# Side-chain swaps in a minibinder against a DUF7793 protein

The starting design was a helical minibinder of 63 residues, modelled with its second and third helices against a DUF7793 domain-containing protein from Flavobacteriaceae.

Target sequence: MKKSFENSYATYSLVNNILCVSYKKGQLITLPAAKKIVSDRLRLQDHISLPVLCNISDFQYANYAARNYLAHTGSLLTQAVAIVCADIEQQSMSTYFIDVCVPSVPTRVFLDEPSAFQFLHNYKKVRL

Starting binder: GMTEEEQKEFYKQKLREIKAKYGDLLTKDDKYYIDIIIRRNTLIALKGLYKELEDKVKAKLAQ

Folding the sequences together gives this model.
Amino acid sequence: MKKSFENSYATYSLVNNILCVSYKKGQLITLPAAKKIVSDRLRLQDHISLPVLCNISDFQYANYAARNYLAHTGSLLTQAVAIVCADIEQQSMSTYFIDVCVPSVPTRVFLDEPSAFQFLHNYKKVRL
Amino acid sequence: GMTEEEQKEFYKQKLREIKAKYGDLLTKDDKYYIDIIIRRNTLIALKGLYKELEDKVKAKLAQ
């Protein structure tokens, strides 16, 4: 059964036990925004740990405080993260995020959703 | 006041100045990231990165 949710910053959908988060255009993501993004994700997850696909096609910028929060505290109940980029520039931004913030869970960058889903499939082994 | 395009050009110049003047206080990754954000050319990202690097440089100069 699919679940979906939307707030000012992102849309969320559960697809084959992978949580897909798509960032919205038009807002600088600061720490309060990052906290809201994570809080709504956790509410949708209802205590279930899931692999997460983050689509950043429409994403513009997150400051350091937000990025650091997302990489650490904001990784609660994520088994792994796939970052799906629309272009090479977003791929470079995502690589910078990984290199600087050092996420707490396995995190990889992709230019297409099929490859991202293949990566995340490896983390669907255990129900919680 | 300044138009959005004028603001973009202002912040691109500020980023180039930080890289040129304070590049020794920045990592290779930081300097490459400046080039990427300039190329993306969105005001939100240009302003965001400039503020972040300005703070980083100030902190390093205070050490």

On helix 2, the binder's Tyr33 and Ile37 lay against the target's Tyr61 and Met93, with Tyr33 also reaching Tyr96. Nearby, binder Asp30 hydrogen-bonded to Tyr96, and Arg39 and Arg40 formed salt bridges with the target's Glu89 and Asp87, respectively. On helix 3, binder Ile44 rested on the target's Leu28 and Gln60, while Ala45, Leu49 and Glu52 gathered around Tyr61.

Nothing was measured at the bench: the structures and the effect of every swap were computed. Each mutant was compared with the parent, meaning the best design up to that point.

## I37T+L49G

The double swap I37T+L49G made the modelled interaction far weaker. In the parent, both binder residues touched the target's Tyr61, and Ile37 also met Met93. Threonine is smaller and more polar than isoleucine, while glycine has no side chain and tends to destabilize helices. Either could have done the damage, and the mutant could not be placed reliably on the target.

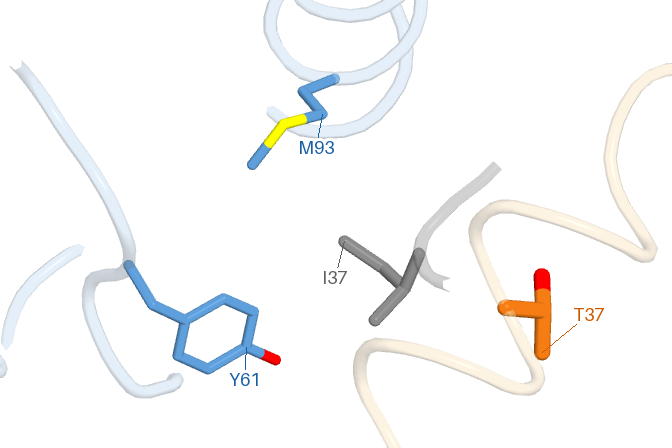
I37T laid onto the parent's pose near target Tyr61 and Met93, with the old side chain gray, the new one orange and target residues blue. These views use one predicted model apiece and draw its polar contacts as dashes; some don't hold up in repeat predictions, and the text doesn't count them.

## Y33P

Y33P was predicted to impair binding severely. The binder's Tyr33 had spanned the target's Tyr61, Met93 and Tyr96, whereas the mutant had no dependable pose. Proline removes both the aromatic ring and a backbone hydrogen-bond donor, so it probably disturbed helix 2 as well as the packing.

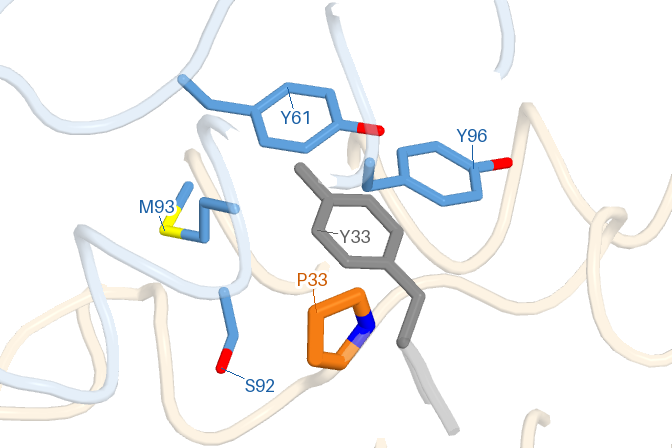
Y33P laid onto the parent's pose, beside target Tyr61, Ser92, Met93 and Tyr96.

## Y32R

With Y32R, the modelled interaction became much stronger. The binder's Tyr32 had only grazed the target's Ser92, and the arginine made no persistent contact, so the contacts did not explain the gain. One possibility is that a positive charge suited this edge of the site, where binder Asp29 had started close to the target's Asp99. This mutant became the parent.

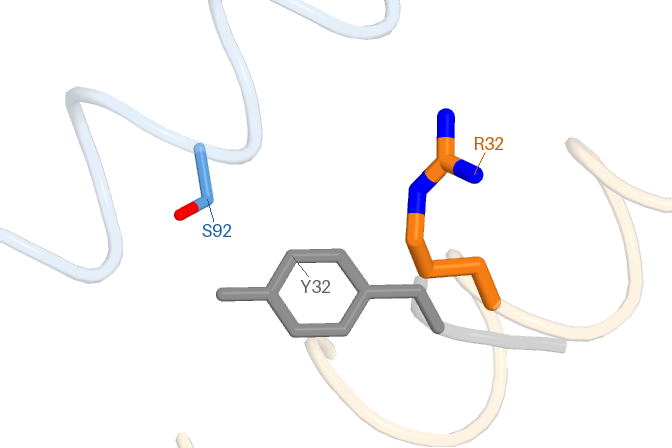
Y32R next to the target's Ser92.

## Y33F

Y33F left predicted binding essentially unchanged. Phenylalanine lay against the target's Tyr61, Met93 and Tyr96 just as the binder's tyrosine had. Because these side chains differ only by a hydroxyl, the ring appeared to be the useful part. The parent kept its tyrosine.

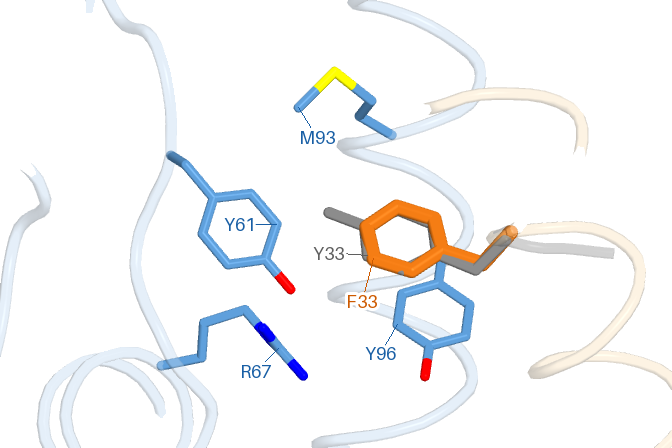
Y33F with target Tyr61, Arg67, Met93 and Tyr96.

## Y33Q+I44L

Combining Y33Q+I44L weakened the modelled interaction greatly. Binder Gln33 still reached the target's Met93 and Tyr96 but lost Tyr61. Binder Leu44 kept the target's Gly26, Gln27 and Gln60 but lost Leu28, and contacts along helix 2 also shifted. Each swap thus gave up a hydrophobic partner, and their shares of the loss could not be separated.

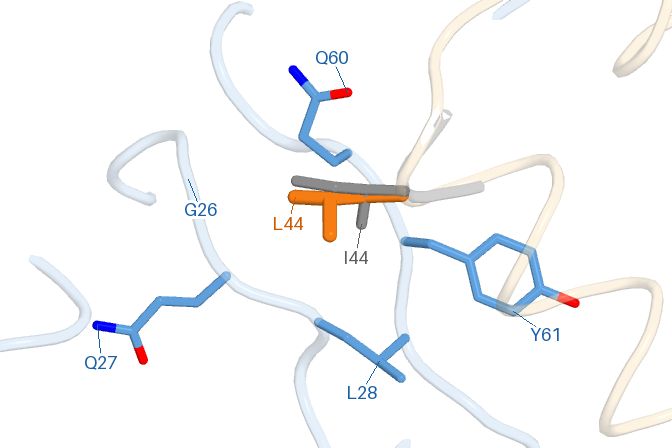
I44L with target Gly26, Gln27, Leu28, Gln60 and Tyr61.

## Y33E

A large predicted loss of binding followed Y33E, and no convincing complex emerged. The swap replaced the binder's ring with a carboxylate at a position surrounded by the target's Tyr61, Met93 and Tyr96. Shielding a charge from water is costly, which probably compounded the loss of aromatic packing.

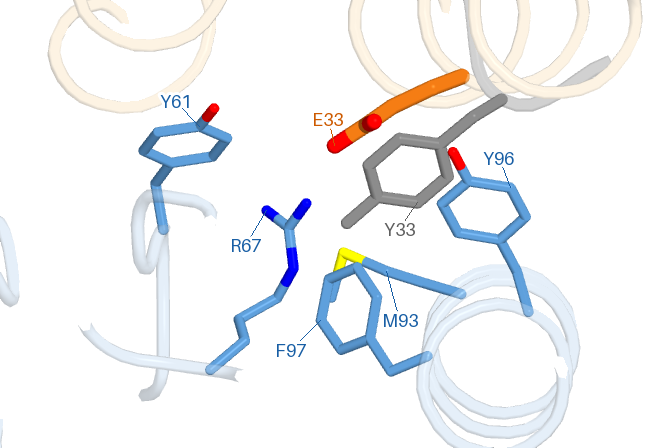
Y33E with target Tyr61, Arg67, Met93, Tyr96 and Phe97.

## I36M

I36M was predicted to impair binding sharply. Methionine touched the target's Ser92 as the binder's isoleucine had, although binder Arg39 no longer packed against the target's Glu89. So small a change in contacts hardly accounted for the outcome. The longer, more flexible side chain may have seated helix 2 less well.

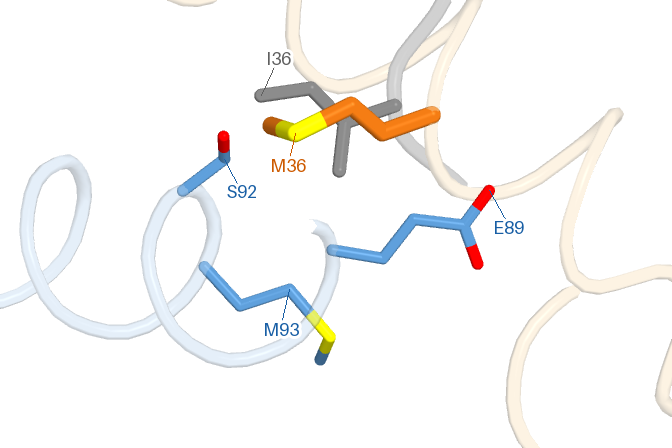
I36M beside target Glu89, Ser92 and Met93.

## A45F

The modelled interaction was far weaker with A45F. The methyl group of binder Ala45, on helix 3, had sat directly against the target's Tyr61, and the mutant found no reliable pose. The likely reason was crowding: where two surfaces already meet closely, a phenyl ring can force them apart.

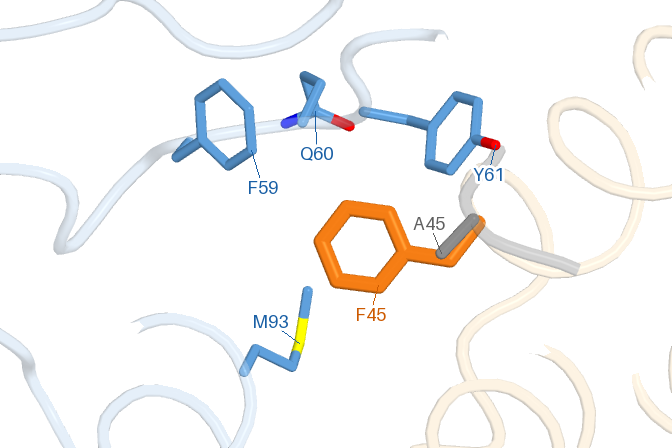
A45F with target Phe59, Gln60, Tyr61 and Met93.

## D29A

D29A made no appreciable difference to predicted binding. Alanine at this helix 2 position touched the target's Tyr96, as the binder's aspartate had. The contact apparently did not need a carboxylate, and removing the charge brought no clear benefit either. The swap was not kept.

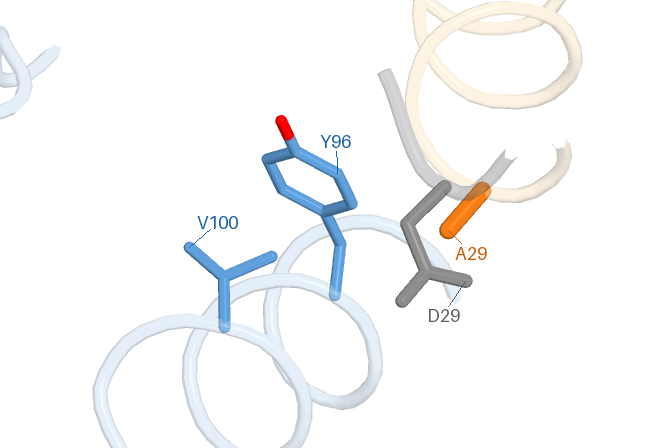
D29A near target Tyr96 and Val100.

## D30R

Reversing a charge with D30R made the modelled interaction much weaker. Like Asp30, the binder's arginine hydrogen-bonded to the target's Tyr96, but other contacts rearranged. Binder Ile36 moved from the target's Ser92 to Glu89 and Met93, while Arg39 and Arg40 lost their packing against Glu89 and Gln90, respectively. The long side chain may have shifted helix 2, an effect that keeping the hydrogen bond did not offset.

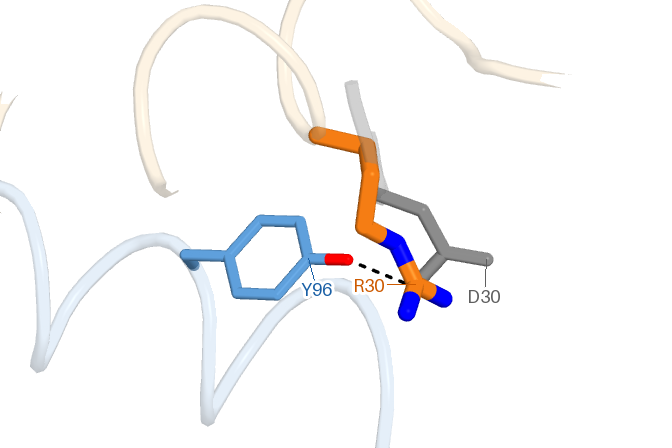
D30R beside the target's Tyr96.

## I44A

I44A was predicted to impair binding heavily. The binder's Ile44 had covered the target's loop residues Gly26, Gln27, Leu28 and Gln60, and alanine reached only Gln60. A methyl group seemed too short to bridge these loops, leaving the hydrophobic Leu28 without its partner.

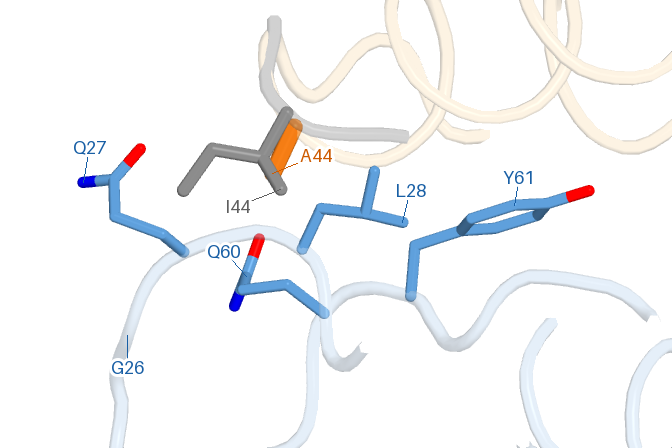
I44A with target Gly26, Gln27, Leu28, Gln60 and Tyr61.

## D30E+A45H

For D30E+A45H, the modelled interaction weakened drastically, and the binder's placement became uncertain. Glutamate lengthened the side chain that had hydrogen-bonded to the target's Tyr96, while histidine put a ring where binder Ala45 had met Tyr61. Crowding at position 45 would agree with A45F, but the swap at position 30 could also have contributed.

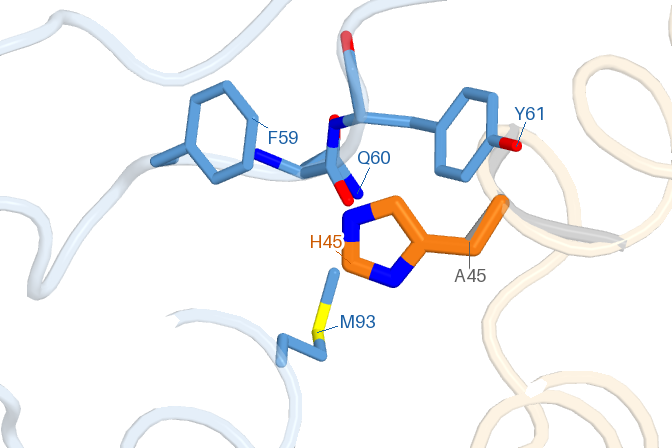
A45H laid onto the parent's pose, with target Phe59, Gln60, Tyr61 and Met93.

## T42N+D55E

Predicted binding stayed about level with T42N+D55E. In the loop between binder helices 2 and 3, Asn42 settled against the target's Gln60, which threonine had only brushed. Binder position 55 made no lasting target contact with either acidic side chain. The closer contact brought no net gain, and neither swap was adopted here.

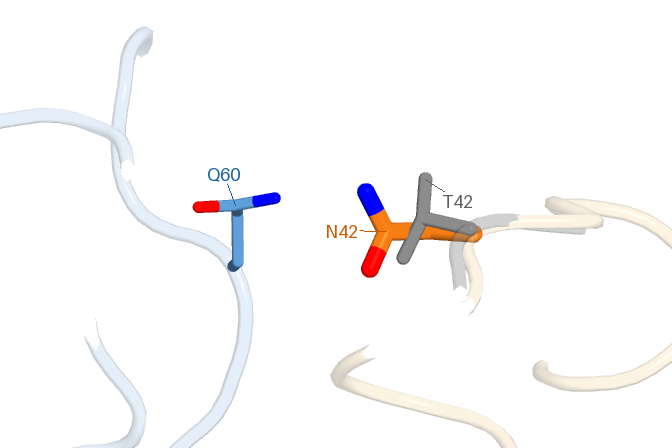
T42N beside the target's Gln60.

## I44V

I44V strengthened the modelled interaction. The binder's valine gave up the target's Gly26 but retained Gln27, Leu28 and Gln60. Like isoleucine, valine branches at the beta carbon, and both reached Leu28, which alanine and leucine had missed. Being one carbon smaller may have allowed a more comfortable fit, although the contacts did not establish this. The new parent carried Y32R+I44V.

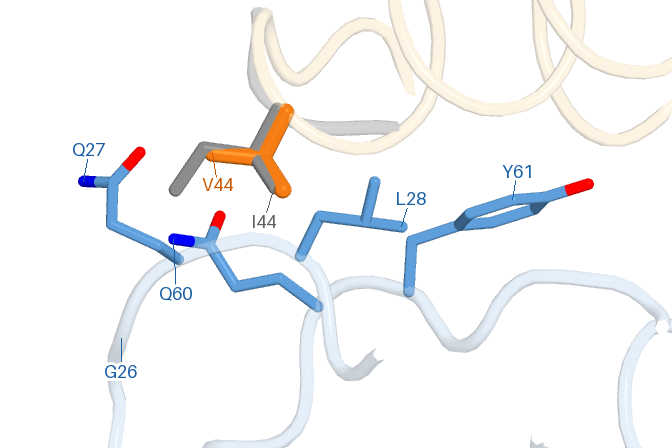
I44V with target Gly26, Gln27, Leu28, Gln60 and Tyr61.

## D30S+E52Y

D30S+E52Y was predicted to impair binding greatly, and yielded no trustworthy pose. The binder's Glu52 had hydrogen-bonded to the target's Tyr61 and the backbone of Tyr64, leaned on Tyr64, and formed a salt bridge with Arg67. Tyrosine could not supply that negative charge. However, serine also shortened the binder side chain bonded to the target's Tyr96, so the cause remained ambiguous.

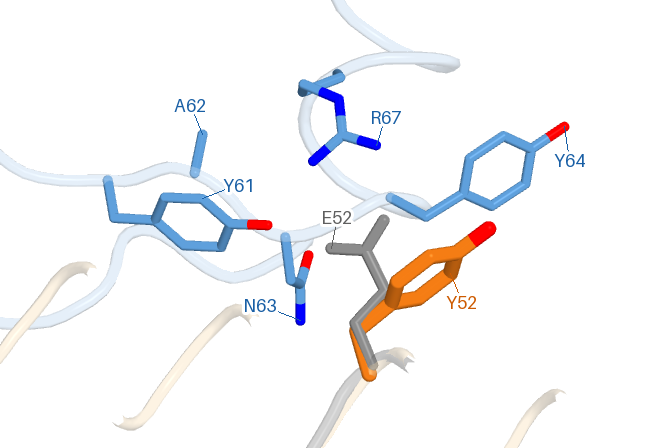
E52Y laid onto the parent's pose, with target Tyr61, Ala62, Asn63, Tyr64 and Arg67.

## I37Y

The swap I37Y left the modelled interaction far weaker. Tyrosine kept the binder's contacts with the target's Tyr61 and Met93, and binder Arg40 gained a salt bridge to Glu89. However, binder Tyr33 lost the target's Tyr61, and Ile36 lost Ser92. The larger ring probably held its place at the expense of its neighbours on helix 2.

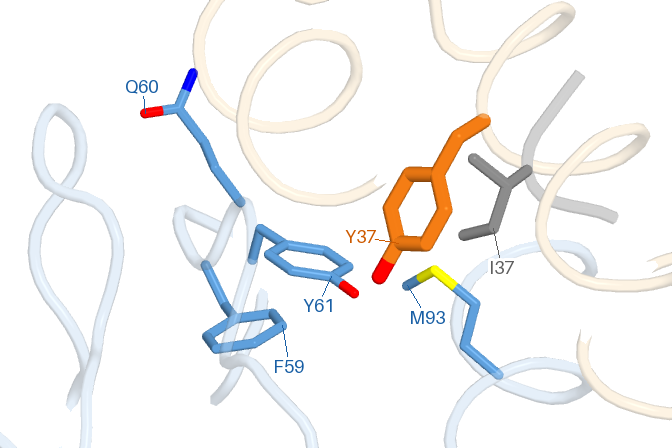
I37Y with target Phe59, Gln60, Tyr61 and Met93.

## D29P+E52A

Predicted binding was severely impaired by D29P+E52A, which had no well-defined pose. In this parent, binder Asp29 touched the target's Tyr96 and Val100, close to the like-charged Asp99. Since alanine had been tolerated there, losing the carboxylate at Glu52, which engaged the target's Tyr61, Tyr64 and Arg67, was a plausible cause. A backbone effect from proline could not be excluded.

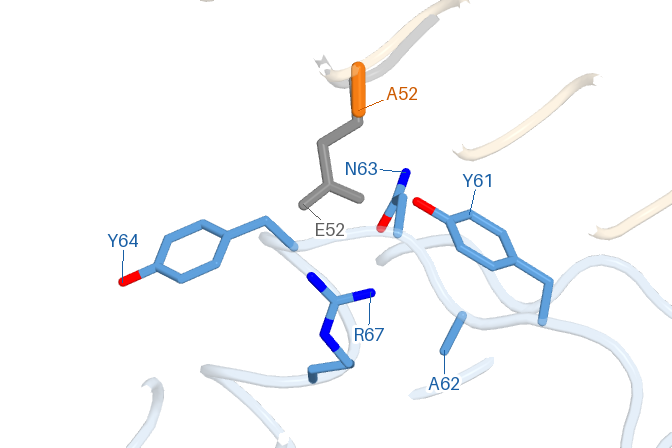
E52A with target Tyr61, Ala62, Asn63, Tyr64 and Arg67.

## R40A+T42N

R40A+T42N was predicted to improve binding. Binder Ala40 kept contact with the target's Glu89 but gave up arginine's salt bridge to Asp87, its hydrogen bond to the Phe59 backbone and its packing on Gln90. Binder Asn42 now rested against the target's Gln60 and hydrogen-bonded to it. Meanwhile, binder Ile36 gained the target's Met93 and Tyr96, as Asp29 and Asp30 lost their contacts with Tyr96.

Removing the long arginine may have let helix 2 settle differently. T42N had appeared in a neutral mutant of an earlier parent, but neither swap was tested alone, so the gain belonged to the pair. Both were carried forward.

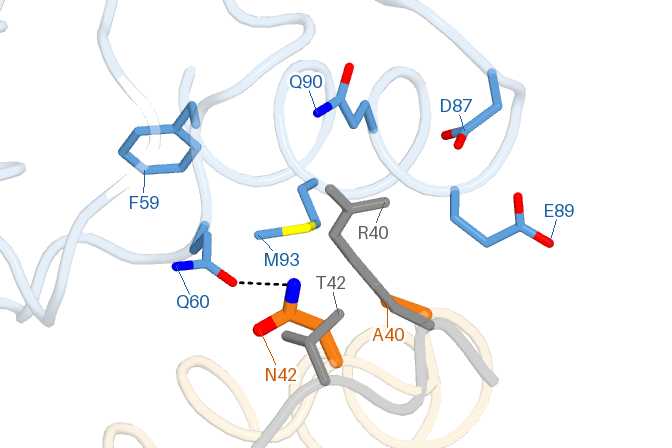
R40A+T42N with target Phe59, Gln60, Asp87, Glu89, Gln90 and Met93.

## The resulting design

The best design overall carried Y32R+R40A+T42N+I44V.

Final binder: GMTEEEQKEFYKQKLREIKAKYGDLLTKDDKRYIDIIIRANNLVALKGLYKELEDKVKAKLAQ

Its modelled interaction was far stronger than that of the starting design, and its interface was predicted with confidence. Binder Arg32 now formed a salt bridge with the target's Asp99, a contact not seen when the swap was first made.

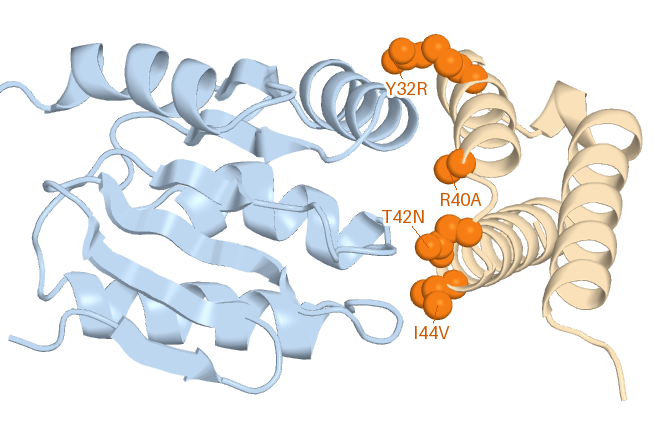
The whole final complex, with the target pale blue, the binder pale orange and the side chains that differ from the start as orange spheres.

## What this target wants from a binder

The predictions favored close hydrophobic packing over the target's Tyr61, Met93 and Tyr96. On the binder, this meant an aromatic ring at position 33, either tyrosine or phenylalanine, supported by isoleucines at 36 and 37. A small alanine at 45 and a leucine at 49 completed the packing around Tyr61, although Leu49 was never changed alone. Against the target's Leu28 and Gln60, position 44 did best with a beta-branched side chain, valine ahead of isoleucine.

Around that core, the predictions favored arginine at binder position 32, near the target's Asp99, and alanine at 40 together with asparagine at 42, the latter bonding to Gln60. Glu52 looked worth keeping for its bonds to the target's Tyr61, Tyr64 and Arg67, though the evidence came only from double mutants.

The changes to avoid, according to the predictions, were proline or glutamate at 33, bulky rings at 37 or 45, methionine at 36, arginine at 30 and truncation to alanine at 44. Across the series, a snug fit appeared to matter more than added bulk or an extra salt bridge.